A minibinder against RuvC

The starting design was a helical minibinder of 86 residues, and modelling found no reliable way for it to sit on its target, the crossover junction endodeoxyribonuclease RuvC. All structures and binding effects here were computed rather than measured, and may be mistaken.

The target sequence: MSKSSEKSVLKSERIILGIDPGTTIMGFGLIKVENKKMSFIQMNELQLSKYKDHYVKLKLIFERTIELIDNYHPDEIAIEAPFFGKNVQSMLKLGRAQGVAMAAGLSREVPITEYLPKKIKMAITGNGNASKEQVARMLQSQLNIGKLPKNLDATDGLAAAVCHFYNSGKTEIGKSYTGWDAFVKQNPKKIR

The starting binder: QRKEVIEEQLQKLSPEDRKKARKIMEELKKSKSKEERKEILKKHISKDPDNHKMIDVLMDALPEEKQKKGAAAIAIRLLLYLKKFR

Predicted structure:
């Protein structure tokens, strides 16, 4: 059978995988973008707190990211970048977790974009200092999610995906509609 | 067609690290086993035993048919990661 017909690589739709690669919990979420509108596919988390070996955690993050890519065939990946001041030990562990998730994406040749926490919060709520609860409630409203999970870490991955939707849509729209096309639209009768 | 993803990541490296990554990729092309690929990464990326353990764990998680591309991706990400802590 045709491989191209089974791939979700249709111009009319694409899938965005969002990841928050933590060392205690890895959050992830999936959205579908169709006709410039996003819809919810799923969100969940990988619990890592029960593993004491940091390298076992890294292996699990890598394997789960690969599994998500192979099961959902995302066209794009959005990853939250760790940035918590100058605490070298925390940054080291979080940087390894992010690096492992990104390596998984690269090994499948999926485009990856990093977003700082403030950028994600700003994109979703209009407030770069929004609480996790505020972000989760906005995601619930924007995606019509019926019931939020008790553990809001699952929403952190979804938040990255939604942030990417707003950023990529704005970039494409801005380039298409703010240039020559936007000028023509503003002056339809007078342009000759 | 996704070949531009790896090239995009290469451009994020410093000129020195990009040269190192390309050398790693050339050696990976000729490699014949997972163990050889692990040694290539360890040789070029870091002498730190913790980084060697990370390389072992990540390479062990890759299916064989994807080890060359996976090893290249691991190399690029490790080089970017180590830069943050210099």
């Amino acid at each position: 059978m045709s491989k191209s017909s089974e791939k979700s690589v249709l111009k009319s739709e694409r899938i965005i995988l969002g990841i928050d690669p933590g060392t205690t919990i890895m959050g992830f979420g999936l959205i579908k973008v169709e006709n410039k509108k996003m819809s919810f596919i799923q969100m969940n988390e990988l619990q890592l707190s029960k593993y004491k070996d940091h390298y076992v955690k890294l292996k699990l993050i890598f394997e789960r990211t690969i599994e998500l890519i192979d099961n959902y065939h995302p066209d794009e990946i959005a990853i939250e970048a760790p940035f918590f001041g100058k605490n070298v030990q925390s940054m080291l562990k979080l940087g390894r977790a992010q690096g492992v998730a990104m390596a998984a994406g690269l090994s499948r040749e999926v485009p990856i974009t990093e977003y700082l926490p403030k950028k994600i919060k700003m994109a979703i709520t209009g407030n770069g200092n929004a609480s996790k609860e505020q972000v989760a409630r906005m995601l619930q409203s924007q995606l019509n999610i019926g019931k939020l999970p008790k553990n809001l870490d699952a929403t952190d991955g979804l938040a990255a995906a939604v942030c990417h939707f707003y950023n990529s849509g704005k970039t494409e729209i801005g380039k298409s509609y703010t240039g020559w096309d936007a000028f023509v639209k503003q002056n339809p009768k007078k342009i000759r | 067609q996704r070949k531009e993803v790896i090239e995009e990541q290469l451009q994020k490296l410093s000129p020195e690290d990009r040269k190192k990554a390309r050398k790693i990729m050339e050696e990976l092309k000729k490699s014949k086993s997972k163990e050889e690929r692990k040694e290539i990464l360890k040789k070029h990326i870091s002498k730190d035993p913790d980084n060697h353990k990370m390389i072992d764990v990540l390479m062990d998680a890759l299916p064989e048919e994807k080890q060359k591309k996976g090893a290249a991706a691991i190399a690029i990400r490790l080089l970017l990661y180590l830069k943050k802590f210099r």

Each round made mutations in the template, meaning the best binder so far, and was judged against it. Mutations were carried forward only when they produced a new template.

Round 1 combined Arg2Val in the binder's first helix with Leu58Tyr in its fourth. Neither original residue had contacts that could be assigned. Predicted affinity fell. The variant also lacked a settled position, so there was no structural explanation to offer.

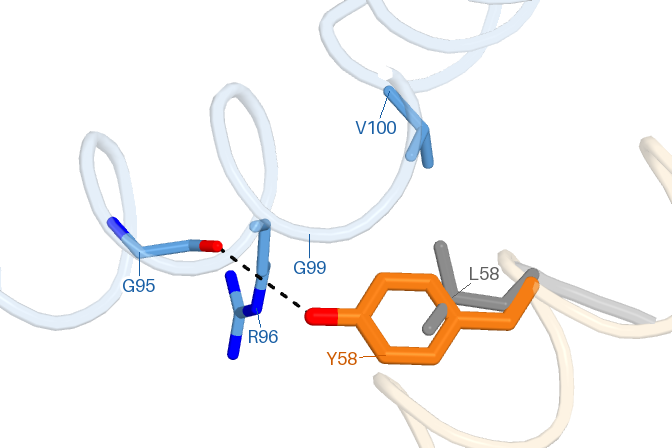
Leu58Tyr near target Gly95, Arg96, Gly99 and Val100, with the old binder laid onto the new pose, the old side chain gray, the new one orange and target residues blue. Only one of the repeated predictions is pictured each time, with dashes for its possible hydrogen bonds; the text goes by what most predictions agree on, which may be fewer bonds.

Round 2 tried Asn51Phe in helix 4 and Lys69Ile in helix 5, again with no earlier contacts to go on. The predicted effect was strongly positive, and this became the template. The binder now docked in a defined way, with Ile69 against target Glu109, while Phe51 made no consistent contact. Ile69 may have helped through packing and Phe51 through the binder's own fold, but their contributions could not be separated.

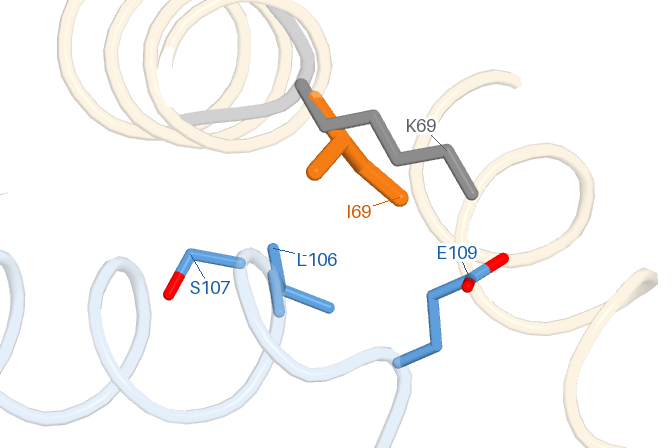
Lys69Ile beside target Leu106, Ser107 and Glu109.

Round 3 made Asp50Ser and Lys53Glu in helix 4. Both original residues lay against target Tyr55, and Asp50 also hydrogen-bonded to it. Predicted affinity fell sharply, and the defined docking disappeared. Shortening one side chain and reversing the charge of the other probably disturbed an anchor around that tyrosine.

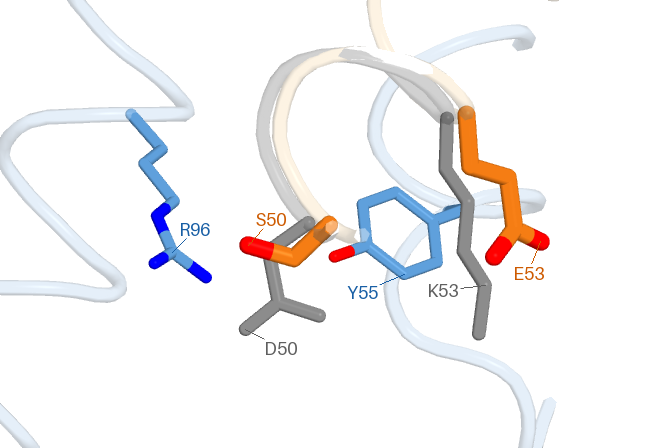
Asp50Ser and Lys53Glu with target Tyr55 and Arg96.

Round 4 paired Arg2Asn with Arg77Leu in helix 5. Arg2 had touched target Glu109, and Arg77 had lain across target Met102, Ala103 and Leu106. The pair was computed to be unfavorable. Both replacements kept those partners, and Asn2 even added a hydrogen bond to Glu109. Binder Ala73 lost touch with target Ala103, but otherwise the contacts did little to explain the result.

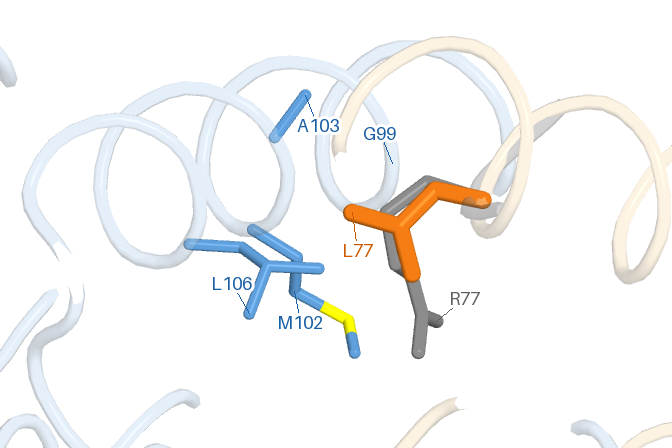
Arg77Leu near target Met102, Ala103 and Leu106, with the old binder laid onto the new pose.

Round 5 introduced Lys66Trp in the loop before helix 5 and Ala73Val within that helix. Lys66 had rested against target Arg108 despite their like charges, and Ala73 against target Ala103 and Leu106. The predicted effect was strongly negative, and the binder could no longer be placed reliably. Added bulk at either site may have outweighed any relief of charge repulsion.

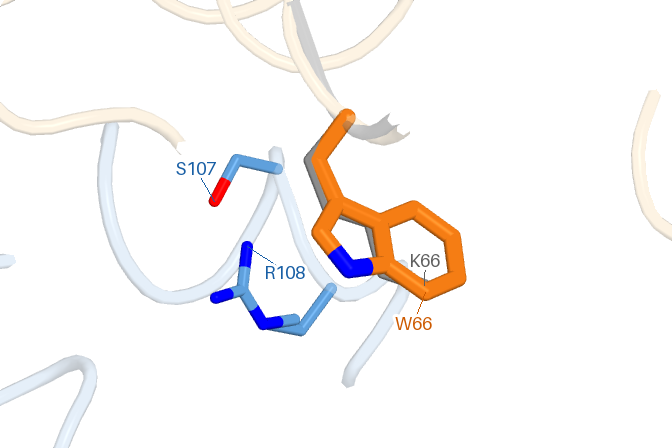
Lys66Trp near target Ser107 and Arg108, with the variant laid onto the earlier pose.

Round 6 made Val5Ile in helix 1 along with Ile69Glu. Val5 had touched the target loop at Glu109, Val110 and Pro111, and Ile69 had touched Glu109. Predicted affinity fell. Ile5 lost Val110, Glu69 had no steady partner, and binder Ala73 left target Ala103. Gains elsewhere, including a salt bridge from binder Asp50 to target Arg96, did not compensate. Repulsion between Glu69 and target Glu109 was a plausible cause.

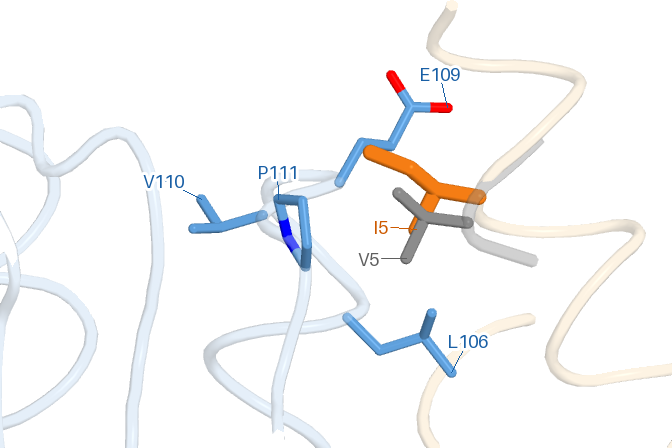
Val5Ile with target Leu106, Glu109, Val110 and Pro111.

Round 7 grouped Val5Ile with Asp50Glu and Leu82Phe. Val5 had met that same target loop, Asp50 had bonded to target Tyr55, and Leu82 in helix 5 had no regular partner. The set was computed to be highly unfavorable, leaving no dependable docking. Glutamate preserved the charge at position 50, so its extra length may have mattered, though either other mutation could have been responsible.

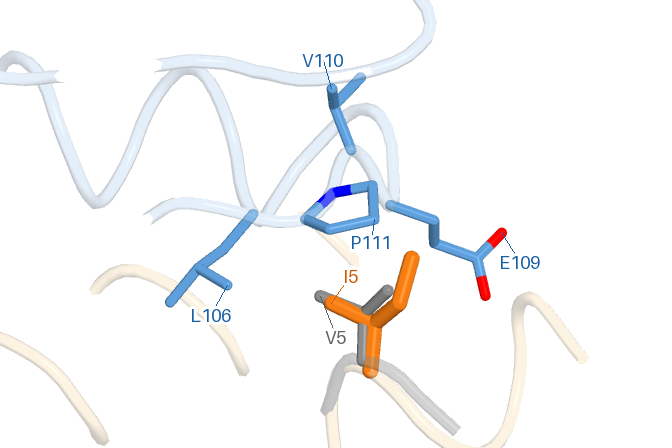
Val5Ile near target Glu109, Val110 and Pro111, with the variant laid onto the earlier pose.

Round 8 tested Gln9Glu in helix 1 and Lys66Tyr, whose original side chains touched target Leu106 and Arg108, respectively. The predicted effect was negative. Glu9 stayed on Leu106, while Tyr66 reached target Phe62, Ile66, Ser107 and Arg108, hydrogen-bonding to the last. However, the binder shifted, and helix 4 gained contacts with target Gln89 and Leu92 while its Asp50 and Lys53 let go of target Tyr55. A richer local interface seemed to have cost an anchor elsewhere.

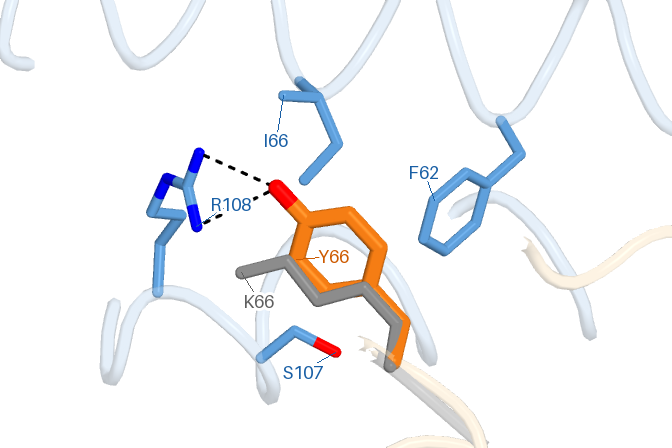
Lys66Tyr among target Phe62, Ile66, Ser107 and Arg108, with the old binder laid onto the new pose.

Round 9 combined Lys66Ser with Gly70Glu in helix 5. Lys66 had leaned on target Arg108, and Gly70 had only grazed target Ser107. Predicted affinity fell steeply, and no clear binding position remained. Glycine may have allowed a close approach that left little room for glutamate, although the loss of the lysine's packing could also have contributed.

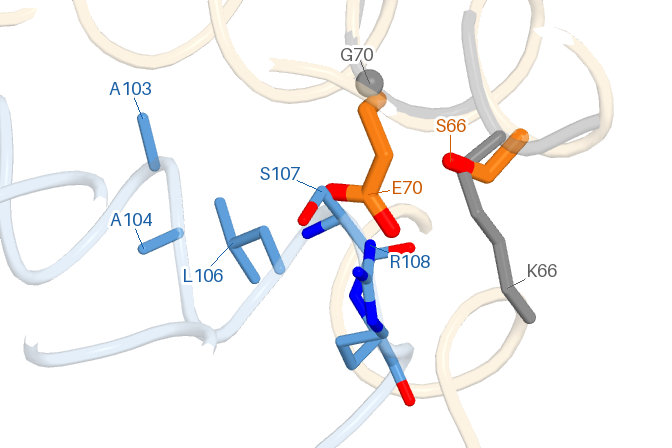
Gly70Glu and Lys66Ser near target Ala103, Ser107 and Arg108, with the variant laid onto the earlier pose.

Round 10 paired Gln9Glu with Ile69Arg, at positions touching target Leu106 and Glu109, respectively. Predicted affinity rose, and both mutations entered the template. Glu9 kept its contact, and Arg69 formed a salt bridge with Glu109. Binder Ile6 gained target Leu106, Asp50 bridged to target Arg96, and Pro63 reached target Ile66, while contacts with target Val110 and Ala103 were lost at binder Val5 and Ala73. Charge pairing probably helped, though neither mutation was tested alone.

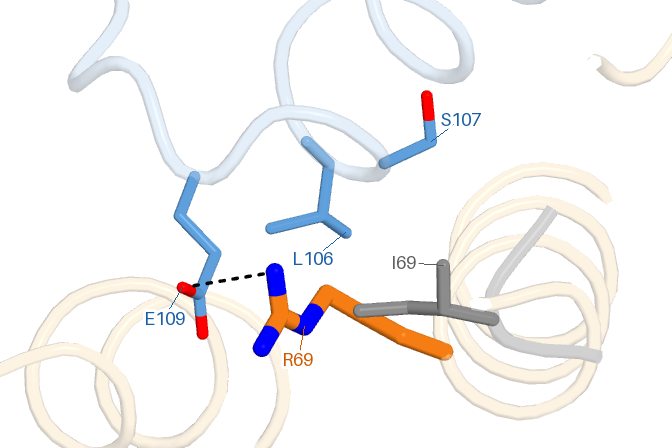
Ile69Arg beside target Leu106, Ser107 and Glu109.

Round 11 made Leu58Phe and, near the end of helix 5, Lys84Tyr. Binder Leu58 had nestled against target Phe62 and Val100, while Lys84 had just brushed target Gln98. The pair was computed to be very unfavorable, and the docking became uncertain. A rigid ring may not have fitted the space that leucine filled, which would agree with the tyrosine tried there in round 1.

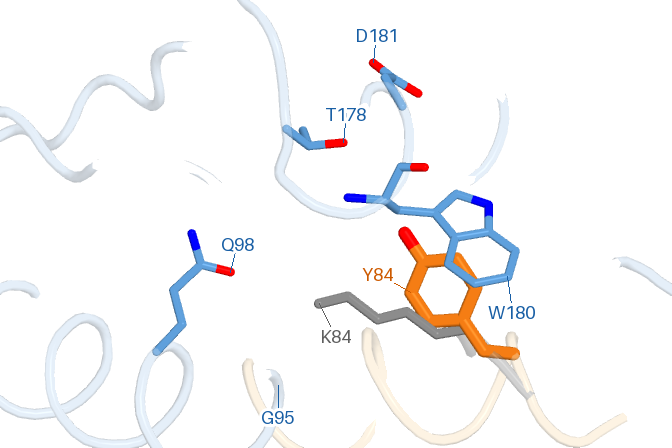
Lys84Tyr near target Gly95, Gln98 and Trp180, with the variant laid onto the earlier pose.

Round 12 brought together Asp50Asn, Gly70Ile and Arg77Ala. Asp50 had held target Tyr55 and Arg96, Gly70 had skimmed target Ser107, and Arg77 had covered target Met102, Ala103 and Leu106. The predicted effect was strongly negative. Asn50 kept the hydrogen bond but lost the salt bridge, Ile70 pressed on Ser107, and Ala77 no longer reached Leu106. Binder Ile6 and Pro63 also lost contacts. These losses apparently outweighed gains elsewhere, including a salt bridge from binder Lys84 to target Glu114.

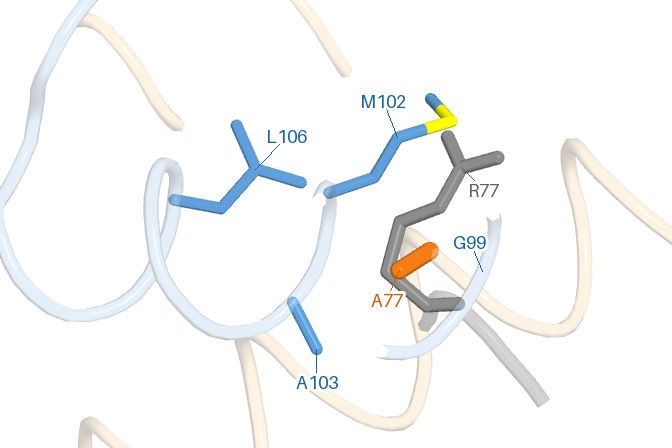
Arg77Ala with target Gly99, Met102, Ala103 and Leu106.

Round 13 tried Arg69Glu and Arg77Val. The first arginine had paired with target Glu109, and the second had spanned target Met102, Ala103 and Leu106. Predicted affinity fell. Glu69 made only glancing contact with target Ser107, Val77 traded Leu106 for target Gly99, and binder Pro63 and Ile74 lost packing. Both the charge reversal and valine's shorter reach were plausible costs.

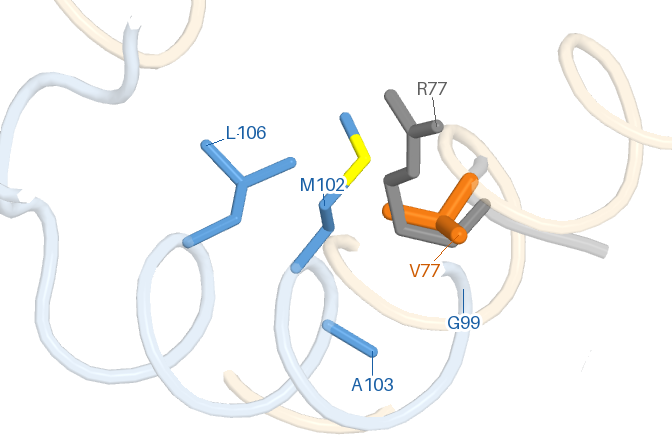
Arg77Val with target Gly99, Met102, Ala103 and Leu106.

Round 14 combined Glu9Tyr with Ala61Leu in helix 4. Glu9 had touched target Leu106, and Ala61 had sat against target Phe62 and Glu63. The change was computed to be highly unfavorable, with no trustworthy placement of the binder. Leucine may have been too large where the helices met, although the tyrosine could not be ruled out.

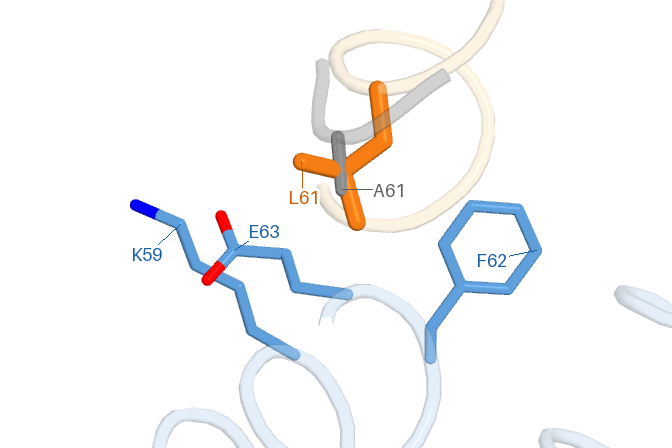
Ala61Leu beside target Lys59, Phe62 and Glu63.

Round 15 made Glu65Thr, Arg77Glu and Lys84Arg. Glu65, in the binder's loop, had scarcely reached target Arg108, Arg77 had crossed target Met102, Ala103 and Leu106, and Lys84 had grazed target Gln98. The predicted effect was positive, and all three joined the template. Thr65 had no steady partner, Glu77 preserved the arginine's packing, and Arg84 hydrogen-bonded to Gln98 and formed a salt bridge with target Glu114. Arginine's broad charged tip can serve several partners, making position 84 a likely but unproven source of the gain.

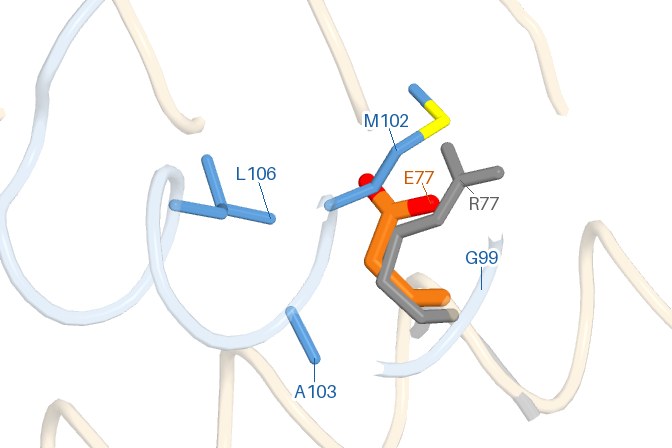
Arg77Glu with target Gly99, Met102, Ala103 and Leu106.

Round 16 paired Arg69Ile with Phe85Leu at the end of helix 5. Arg69 had bridged to target Glu109, and Phe85 had rested on target Leu92 and Gly95. Predicted affinity rose, and this became the template. Ile69 lay against target Ser107 and Glu109, while Leu85 only brushed Leu92. The contacts did not readily explain the gain, but the salt bridge at position 69 was evidently dispensable.

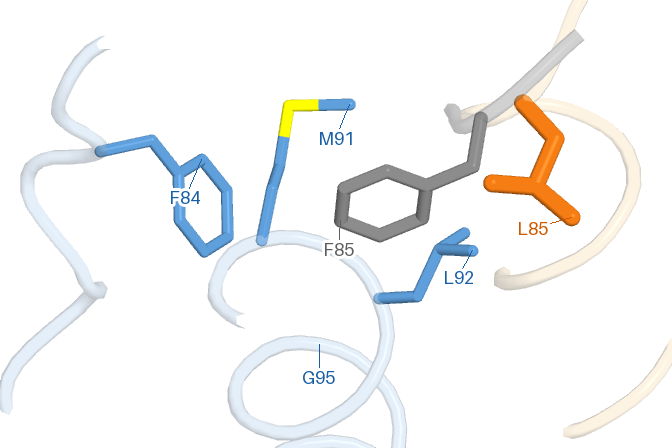
Phe85Leu near target Phe84, Met91, Leu92 and Gly95.

Round 17 tested Ile6Lys in helix 1 with Ala61Met. Ile6 had touched target Leu106 and Glu109, and Ala61 had touched target Phe62 and Glu63. The predicted effect was strongly negative, and the binder lost its defined position. Lysine may have spoiled a hydrophobic contact, and methionine, like leucine before it, may have crowded position 61.

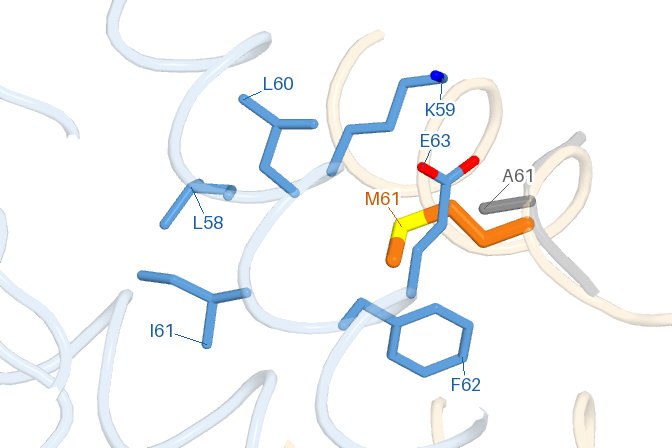
Ala61Met beside target Lys59, Phe62 and Glu63.

Round 18 made Ile69Glu and Glu77Val. Ile69 had met target Ser107 and Glu109, and Glu77 had covered target Met102, Ala103 and Leu106. Predicted affinity fell sharply. Glu69 found no lasting partner, Val77 again exchanged Leu106 for target Gly99, and binder Ile74 came off target Phe62. As in round 13, charge repulsion and reduced reach were the likely reasons.

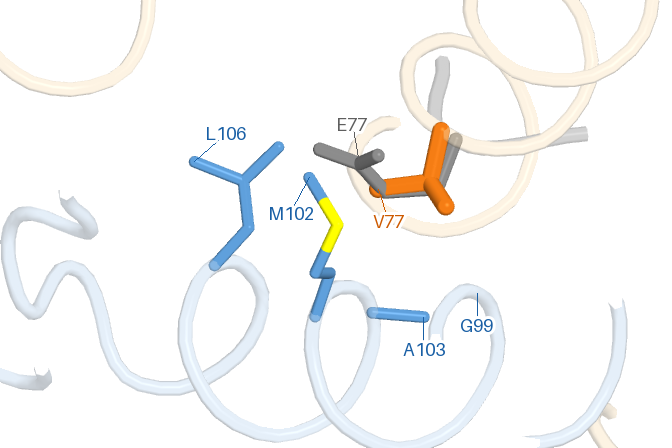
Glu77Val with target Gly99, Met102, Ala103 and Leu106.

The best design overall was the template from round 16, carrying Gln9Glu, Asn51Phe, Glu65Thr, Lys69Ile, Arg77Glu, Lys84Arg and Phe85Leu. Its predicted affinity was far above that of the start, and its interface was modelled with confidence.

Its sequence: QRKEVIEEELQKLSPEDRKKARKIMEELKKSKSKEERKEILKKHISKDPDFHKMIDVLMDALPETKQKIGAAAIAIELLLYLKRLR

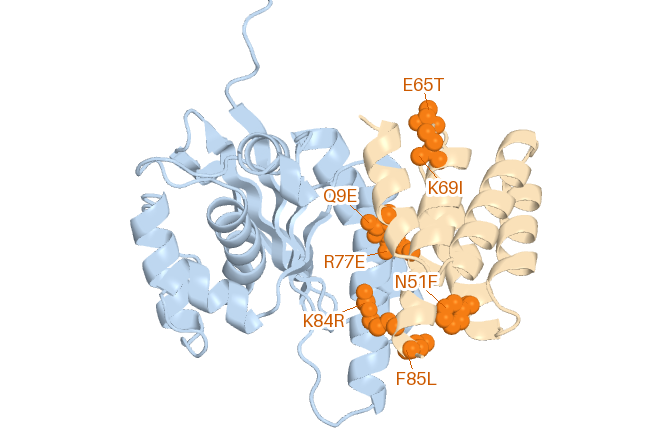
The whole final complex, with the target pale blue, the binder pale orange and side chains that differ from the start as orange spheres.

Because mutations always came in groups, the lessons for single positions remained inferences. The predictions favored a binder that laid helices 4 and 5 across the target's hydrophobic helical face. Binder Leu58, Leu62 and Ile74 gathered around target Phe62, while binder Ile6, Ala73 and Ile76 gathered around target Leu106. Polar anchors complemented this packing: binder Asp50 held target Tyr55 and Arg96, Tyr81 bonded to the backbone of target Leu92, and Arg84 held target Gln98 and Glu114.

On the binder, the predictions also favored isoleucine or arginine at position 69, facing target Glu109, and a long side chain with a polar tip, glutamate or arginine, at 77. They favored keeping Ala61, Gly70 and Ala73 small. The changes to avoid, since they appeared only in variants with lower predicted affinity, were enlarging those small residues, replacing Asp50 or Lys66, putting an aromatic ring at 58, and setting a negative charge at 69.